Designing a minibinder against a helix-turn-helix transcriptional regulator from Rhizobium meliloti

A surface that mixes hydrophobic side chains with charged and hydrogen-bonding groups sets a binder two competing tasks. It must shield the oily parts from water, yet offer a partner to any polar group it buries. This site on a helix-turn-helix transcriptional regulator from Rhizobium meliloti is such a surface, spread over helices and loops.

Target sequence: MRAFAQQGSTPKRGWLAAVFDRNLALAIEAMHAKAQIAWTVDELAKKAGMSRSAFAARFKVVVGQTPVAYLTEWRIHQAARLIERNADRLSVIARSIGYQSEAAFTKAFTKVMGIVPSEYRKRVSDTYGGSAAGVIAEMREAA

Starting binder, a three-helix protein of 72 residues: MDEEFVEEVEELFEEIVEAVEKGNYEKARRIYRKAMRRLDEKIAKVKDIVDRAIYQVIRLKVEIQYRKLLRQ

Structure prediction before any mutation:
């Protein structure tokens, strides 16, 4: 009984099961293994054994976003995990995930996470309990 | 690919949505953390790098949807 799962903000049933695609997963694994690389769609398509246009179209259908947008989301979520787990300077974290400047990192992080990285770090430190607590506190603050 | 596991994650997300709709953000956070732990455990156990990448996509999609839900 899942009819209401398709209304409002709830994703449709099967929305997670639809992501299986072994060829796309090769390109995805490459991005996950080396997020700092400035991947192009052409390079990722080669990893998947697909033409550029077929890869871009299939990736959007299966993953629900473009390859470039996915890499940005992946980088930022990895950065959030790094912020939670260590005291490295934000500039170091930014470079480790592929940003050439802390300013570029801050802009991307803020767009994805809704708050600046330094504020995210402060809230995680204050609440001790990790990413789940930080995410909910972030959402309440933004409201 | 463990389809039963993926269905369980989807069910957990529906419980998150219900909790948020009722204003119970503490419950939503607890269920979200449970889902993330289950995904992290699955990812750690999977040997096939392709299957592991797929579960990591699933994990990221759940994170994105959770953040979107809280911003609504």
């Amino acid at each position: 009984m899942r009819a209401f799962a398709q209304q409002g903000s709830t994703p449709k049933r099967g929305w997670l099961a639809a992501v299986f695609d072994r060829n796309l997963a090769l390109a995805i694994e490459a991005m996950h293994a080396k997020a700092q690389i400035a991947w192009t769609v052409d390079e990722l398509a080669k990893k998947a054994g697909m033409s550029r246009s077929a890869f871009a179209a299939r990736f959007k259908v299966v993953v629900g976003q473009t390859p470039v947008a996915y890499l940005t989301e992946w980088r930022i979520h990895q950065a959030a995990r790094l912020i939670e787990r260590n005291a490295d300077r934000l500039s170091v974290i930014a470079r480790s995930i592929g940003y050439q400047s802390e300013a570029a990192f801050t802009k991307a992080f803020t767009k994805v996470m809704g708050i600046v990285p330094s504020e995210y770090r402060k809230r995680v430190s204050d609440t001790y309990g990790g990413s789940a607590a930080g995410v909910i506190a972030e959402m309440r603050e933004a409201a | 690919m463990d389809e039963e596991f993926v269905e369980e994650v989807e069910e957990l997300f529906e419980e998150i949505v219900e909790a948020v709709e009722k204003g119970n953000y503490e419950k939503a956070r607890r269920i979200y953390r449970k889902a993330m732990r289950r995904l992290d455990e699955k990812i750690a156990k999977v040997k096939d790098i392709v299957d592991r990448a797929i579960y990591q996509v699933i994990r990221l999609k759940v994170e994105i949807q959770y953040r979107k839900l809280l911003r609504q």

All structures here are models, and every effect on binding comes from calculation, not from laboratory measurement. Each mutant is built on and compared with the baseline, the best design up to that point. Mutations always refer to the binder.

1. Q56E is predicted to strengthen binding. On helix 3, the glutamine hydrogen-bonds to target H32; the glutamate keeps that bond and also lies against target W74. The side chains are almost the same shape, so the gain may come from a carboxylate being a stronger acceptor for the histidine. Q56E enters the baseline.

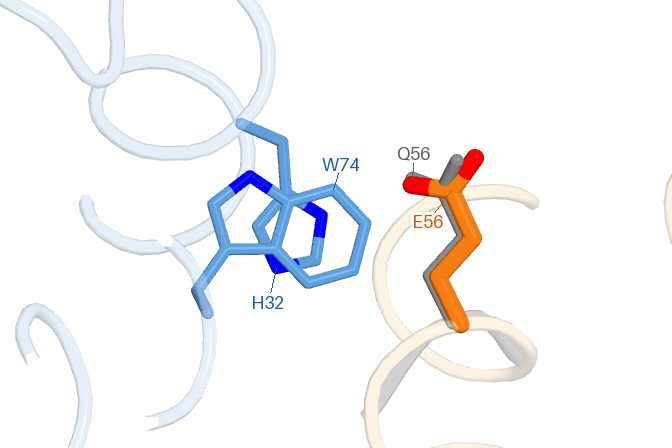
Q56E beside target H32 and W74, with the old side chain in gray, the new one in orange and target residues in blue. In every panel, a dashed line is a polar contact in that particular model; the description keeps to bonds found in a majority of the models.

2. I58V leaves predicted affinity about the same. The helix 3 isoleucine touches target L16, V19 and F20, whereas valine, one carbon smaller, reaches only L16. Binder K61 picks up contact with target L16, perhaps offsetting the loss. The baseline retains I58.

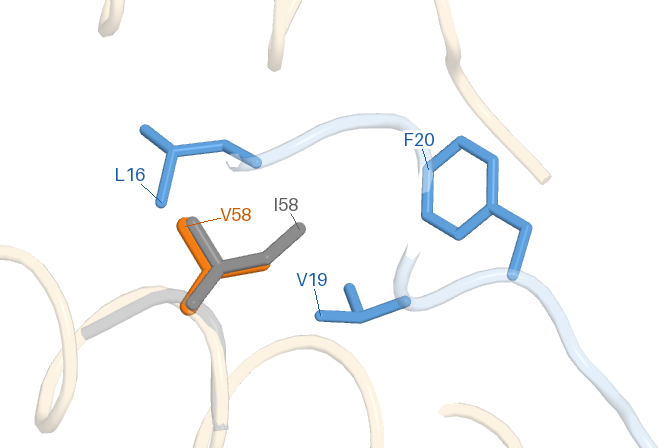
I58V with target L16, V19 and F20.

3. R29E+K61M is a poorer predicted binder. On helix 2, R29 only grazes the target, while the new glutamate hydrogen-bonds to target S131 and meets A133. Methionine at 61 keeps the lysine's contacts with target W15 and V19 and adds F4 and L16. These apparent gains do not explain the decline, and the pair is set aside.

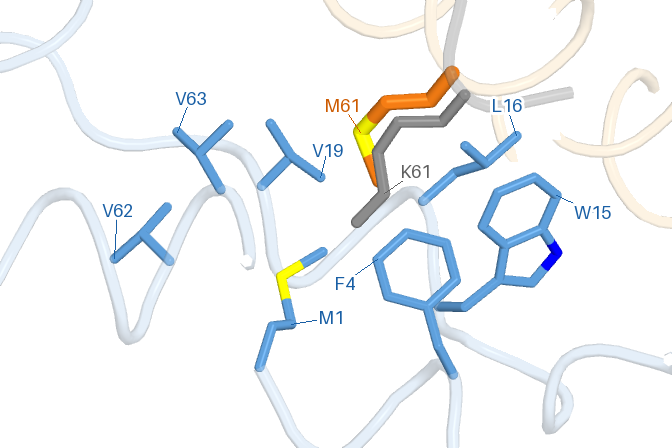
K61M among target F4, W15, L16 and V19.

4. With I54Q, the modelled interface improves. The helix 3 isoleucine rests on target V19, F20 and A25; glutamine stays against F20 and hydrogen-bonds to the backbone of target A18. The binder also shifts, gaining a salt bridge from its R52 to target E29 and losing one from its D48 to target R22. Satisfying a backbone group may repay the lost hydrophobic contact, although the shift could also contribute. I54Q is carried forward.

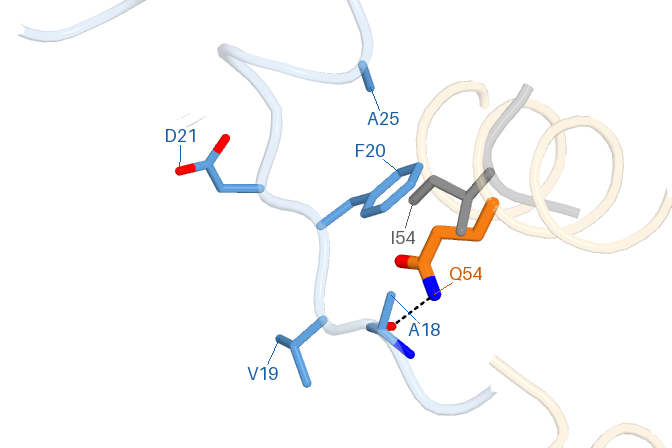
I54Q near target A18, V19, F20 and A25.

5. R59Q+Q65N is predicted to bind about as well as the baseline. Glutamine at 59 removes a positive charge near target R81 but scarcely contacts it. Further along helix 3, asparagine at 65 keeps target W15 and exchanges P11 for F4, while binder E63 gains a hydrogen bond to target H77. The mutations may each be neutral or may cancel, and neither is adopted.

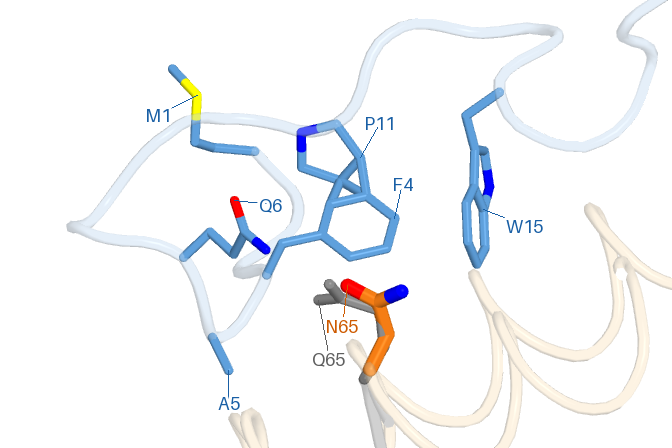
Q65N with target F4, P11 and W15.

6. Predicted affinity falls with E10L+I49H. On helix 1, E10 hydrogen-bonds to the backbone of target G14, W15 and L16. A leucine side chain cannot do this and merely touches L16, and the binder shifts. Histidine at 49 meets target E29 just as isoleucine does, so the lost backbone bonds are the likelier cause, though the pair cannot prove it. Both mutations are dropped.

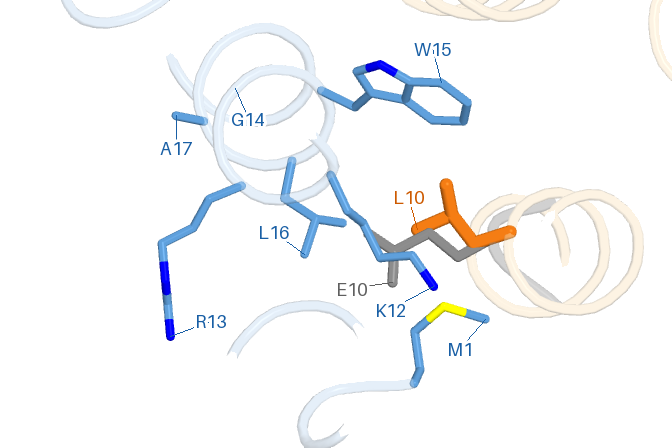
E10L beside target G14, W15 and L16.

7. M1Y makes no appreciable difference to predicted binding. The N-terminal methionine only brushes target A18, whereas tyrosine lies against target F20, and a shift of the binder brings its Y32 onto target A133. Contact at a flexible chain end may be worth little. The baseline is unchanged.

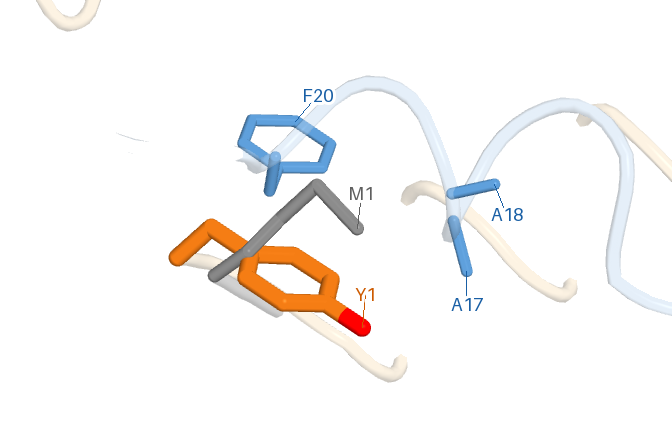
M1Y near target A17, A18 and F20.

8. With E26R, predicted affinity holds steady. Neither side chain at this helix 2 position makes lasting contact with the target, which probably explains why even a charge reversal goes unnoticed. E26 stays.

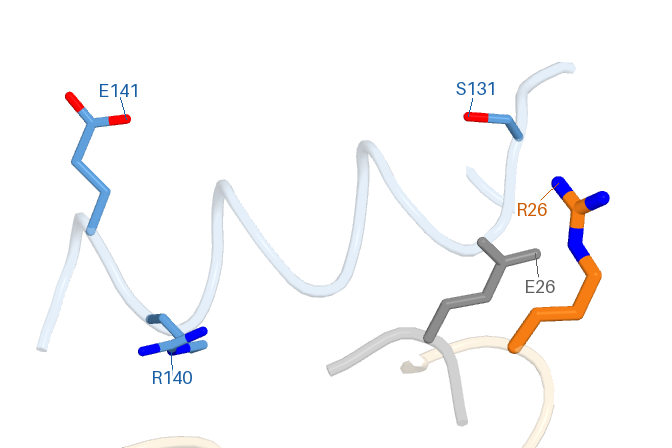
E26R with target S131, R140 and E141.

9. R29E+V57A is a better predicted binder. On helix 3, V57 touches target F20, I28 and Y70, while alanine touches only I28. Position 29 goes from brushing target T127 to having no stable partner. The binder resettles, bringing its M1 and V6 onto target A17 and giving up the salt bridge from its R52. A smaller residue at 57 may let the helices seat better, but the charge reversal could also matter. Both mutations join the baseline.

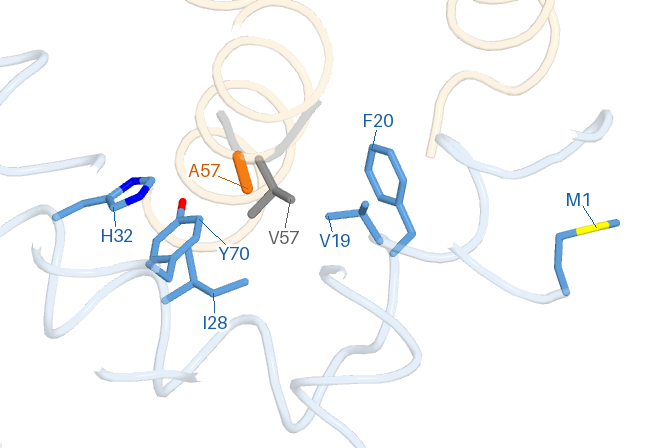
V57A among target F20, I28 and Y70.

10. A53L+Y66W is predicted to bind far worse. A53 sits against target I28 and E29, while Y66, also on helix 3, has no consistent partner in this baseline. The mutant cannot be placed reliably on the target, so its contacts are unknown. Leucine may overfill the space at 53, but the tryptophan cannot be cleared of blame. Neither is kept.

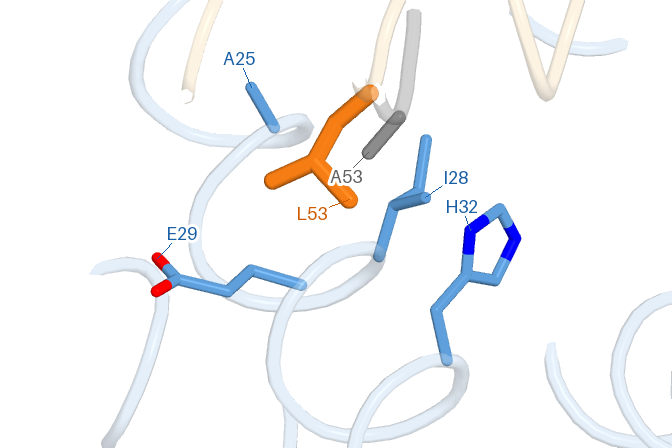
A53L with target A25, I28, E29 and H32.

11. Predicted affinity rises with M1Y+K61M. Methionine at 61 gives up the lysine's hydrogen bonds to the backbone of target W15 and V62, but extends its packing from target W15 and L16 to V19 and V63. An uncharged chain plausibly suits these oily neighbors. Y1 keeps contact with target F20, and binder helix 2 gains contacts as salt bridges to target R22 disappear. Both mutations are kept. Since M1Y is neutral in mutant 7 and K61M belongs to the poorer mutant 3, the benefit seems to depend on the surrounding sequence.

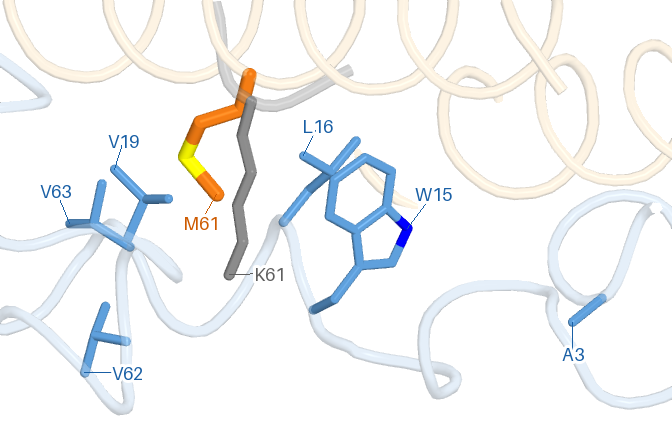
K61M among target W15, L16, V19, V62 and V63.

12. E26R, made on this newer baseline, again leaves predicted binding much as it is. Position 26 still has no settled partner. Binder Y25 and Y32 lose their contacts with target R140, A133 and I136, which suggests that this helix 2 packing contributes little. The mutation is not retained.

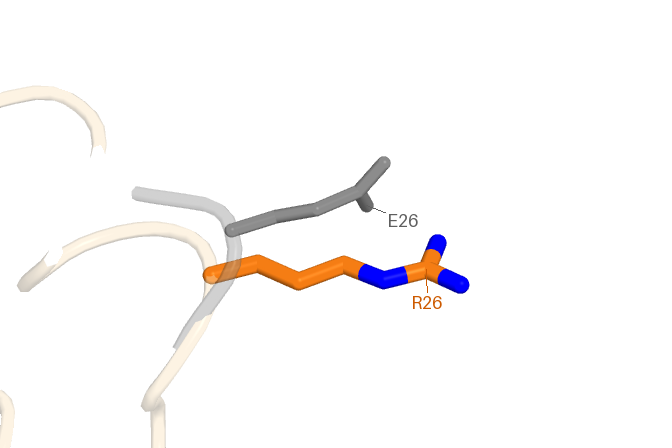
E26R, with no target residue near enough to show.

13. E10Q is predicted to weaken binding. The glutamate hydrogen-bonds along the target backbone at G14, W15, L16 and A17, whereas glutamine holds only W15. Backbone NH groups at the start of a helix lack their usual partners, and a negative carboxylate suits them better than a neutral amide of similar size. This single mutation supports the reading of mutant 6, and E10 remains.

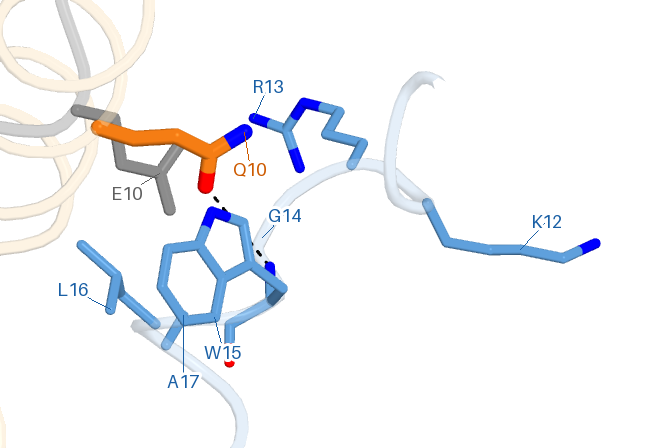
E10Q beside target G14, W15, L16 and A17.

14. K22E is neutral for predicted affinity. At this position near the end of helix 1, neither lysine nor glutamate engages the target, so the charge presumably faces solvent. The baseline keeps K22.

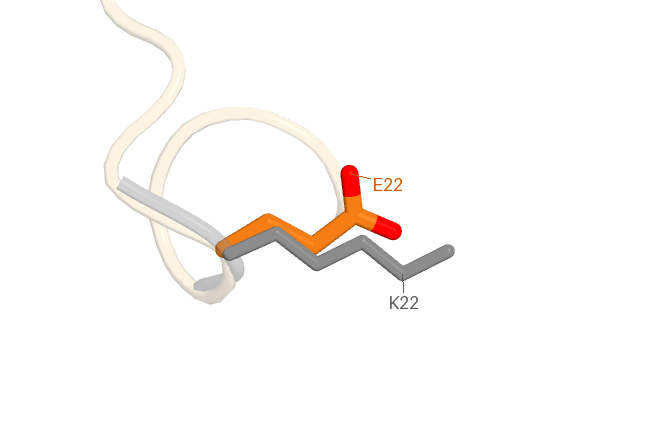
K22E, with no target residue within drawing range.

15. With Y1A+E56G, the modelled interface deteriorates sharply. Alanine at 1 still touches target F20, but glycine at 56 loses both the hydrogen bond to target H32 and the packing against W74. Glycine also tends to destabilize helices. Position 56 is therefore the stronger suspect, although the two effects are not separated. The pair is discarded.

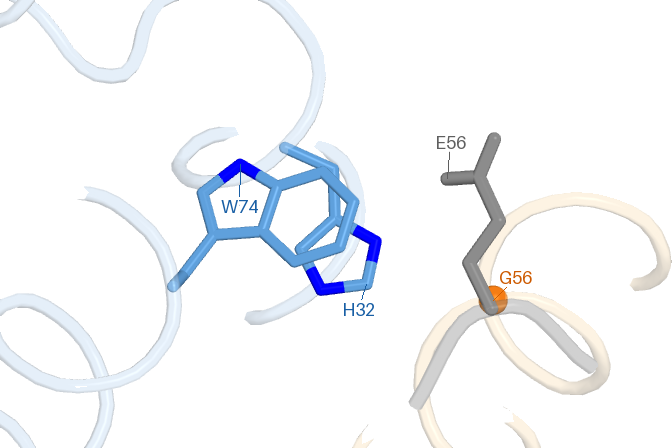
E56G beside target H32 and W74.

16. L60K is a far poorer predicted binder. In the middle of helix 3, leucine nestles among target Y70, E73, W74 and H77. Lysine forms a salt bridge with E73 and still touches Y70, but loses W74 and H77, and the binder shifts. The ion pair apparently cannot repay the lost packing and the cost of drawing a charge out of water. L60 stays.

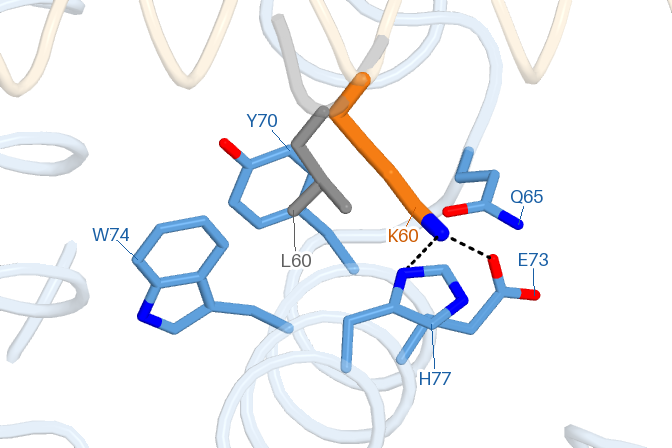
L60K among target Y70, E73, W74 and H77.

17. R59Q is predicted to bind better. Arginine places a positive charge close to target R81, whereas glutamine hydrogen-bonds to it, probably turning a repulsion into an attraction. In mutant 5 the same mutation lacks this bond, and either the accompanying Q65N or the earlier baseline may mask its benefit. R59Q is carried forward.

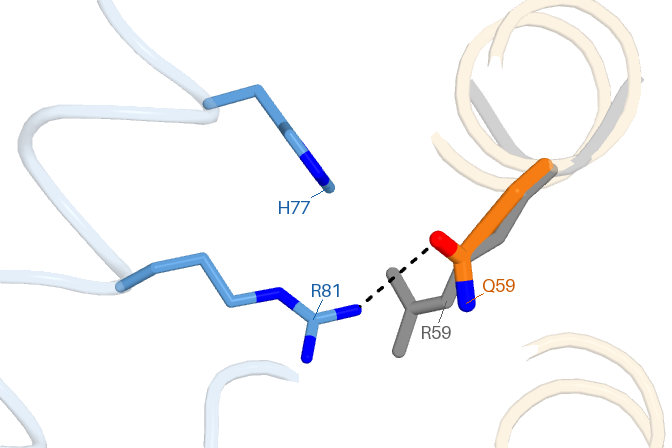
R59Q with target H77 and R81.

18. Predicted affinity falls with R67D. Near the end of helix 3, arginine forms a salt bridge with target E73 and lies against I136. The short aspartate only skims target V112 and I136, and has the same charge as E73. A new salt bridge from binder E63 to target R81 seems insufficient compensation. The baseline retains R67.

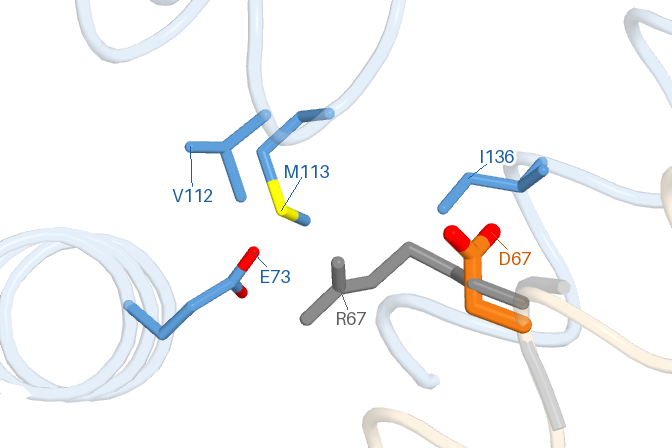
R67D near target E73, V112, M113 and I136.

19. E56F is predicted to weaken binding greatly. Phenylalanine still lies against target W74 but loses the hydrogen bond to H32, and the salt bridge from binder D40 to target R81 also disappears. Read with mutants 1 and 15, this suggests that position 56 needs a polar partner for the histidine, and that bulk is no substitute. E56 remains.

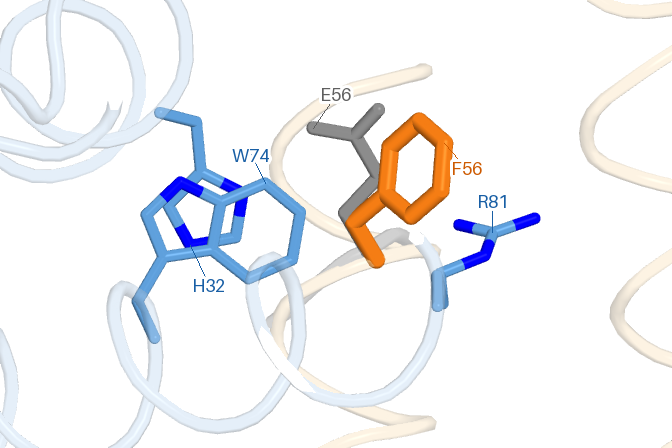
E56F with target H32, W74 and R81.

The best design is mutant 17, which carries M1Y+R29E+I54Q+Q56E+V57A+R59Q+K61M. It is a far better predicted binder than the starting design, and its interface is modelled with confidence.

Final sequence: YDEEFVEEVEELFEEIVEAVEKGNYEKAERIYRKAMRRLDEKIAKVKDIVDRAQYEAIQLMVEIQYRKLLRQ

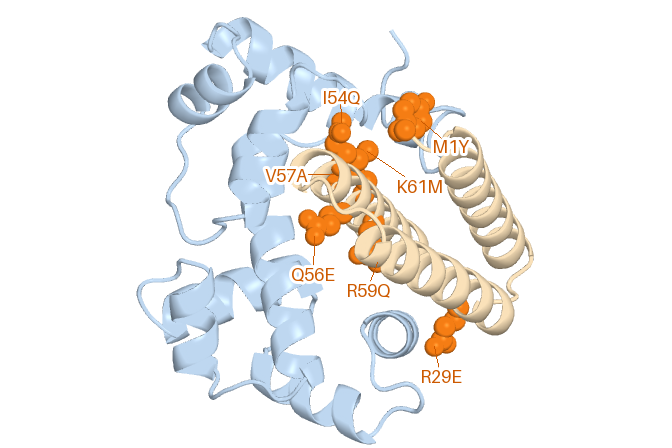
The final complex, with the target in pale blue, the binder in pale orange and side chains that differ from the start as orange spheres.

The predictions favor an interface carried by binder helix 3 and supported by helix 1. Its core is nonpolar: L60 lies among target Y70, W74 and H77, while binder V6, V9, F13, I58 and M61 cover the patch formed by target W15, L16, V19 and F20. Small residues at 53 and 57 appear to suit the approach to target I28, although that evidence, like the evidence for methionine at 61, comes from paired mutations.

Around this core, the models favor closely matched polar groups: glutamate at 10 for the target backbone from G14 to A17, glutamate at 56 for target H32, glutamine at 54 for the backbone near target V19, glutamine at 59 for target R81, and arginine at 67 for target E73. They disfavor removing the carboxylate at 10 or 56, placing a positive charge at 59 or 60, and placing a negative one at 67; added bulk at 53 or 66 is also suspect. Charge reversals at 22 and 26, away from the contact surface, offer no predicted gain.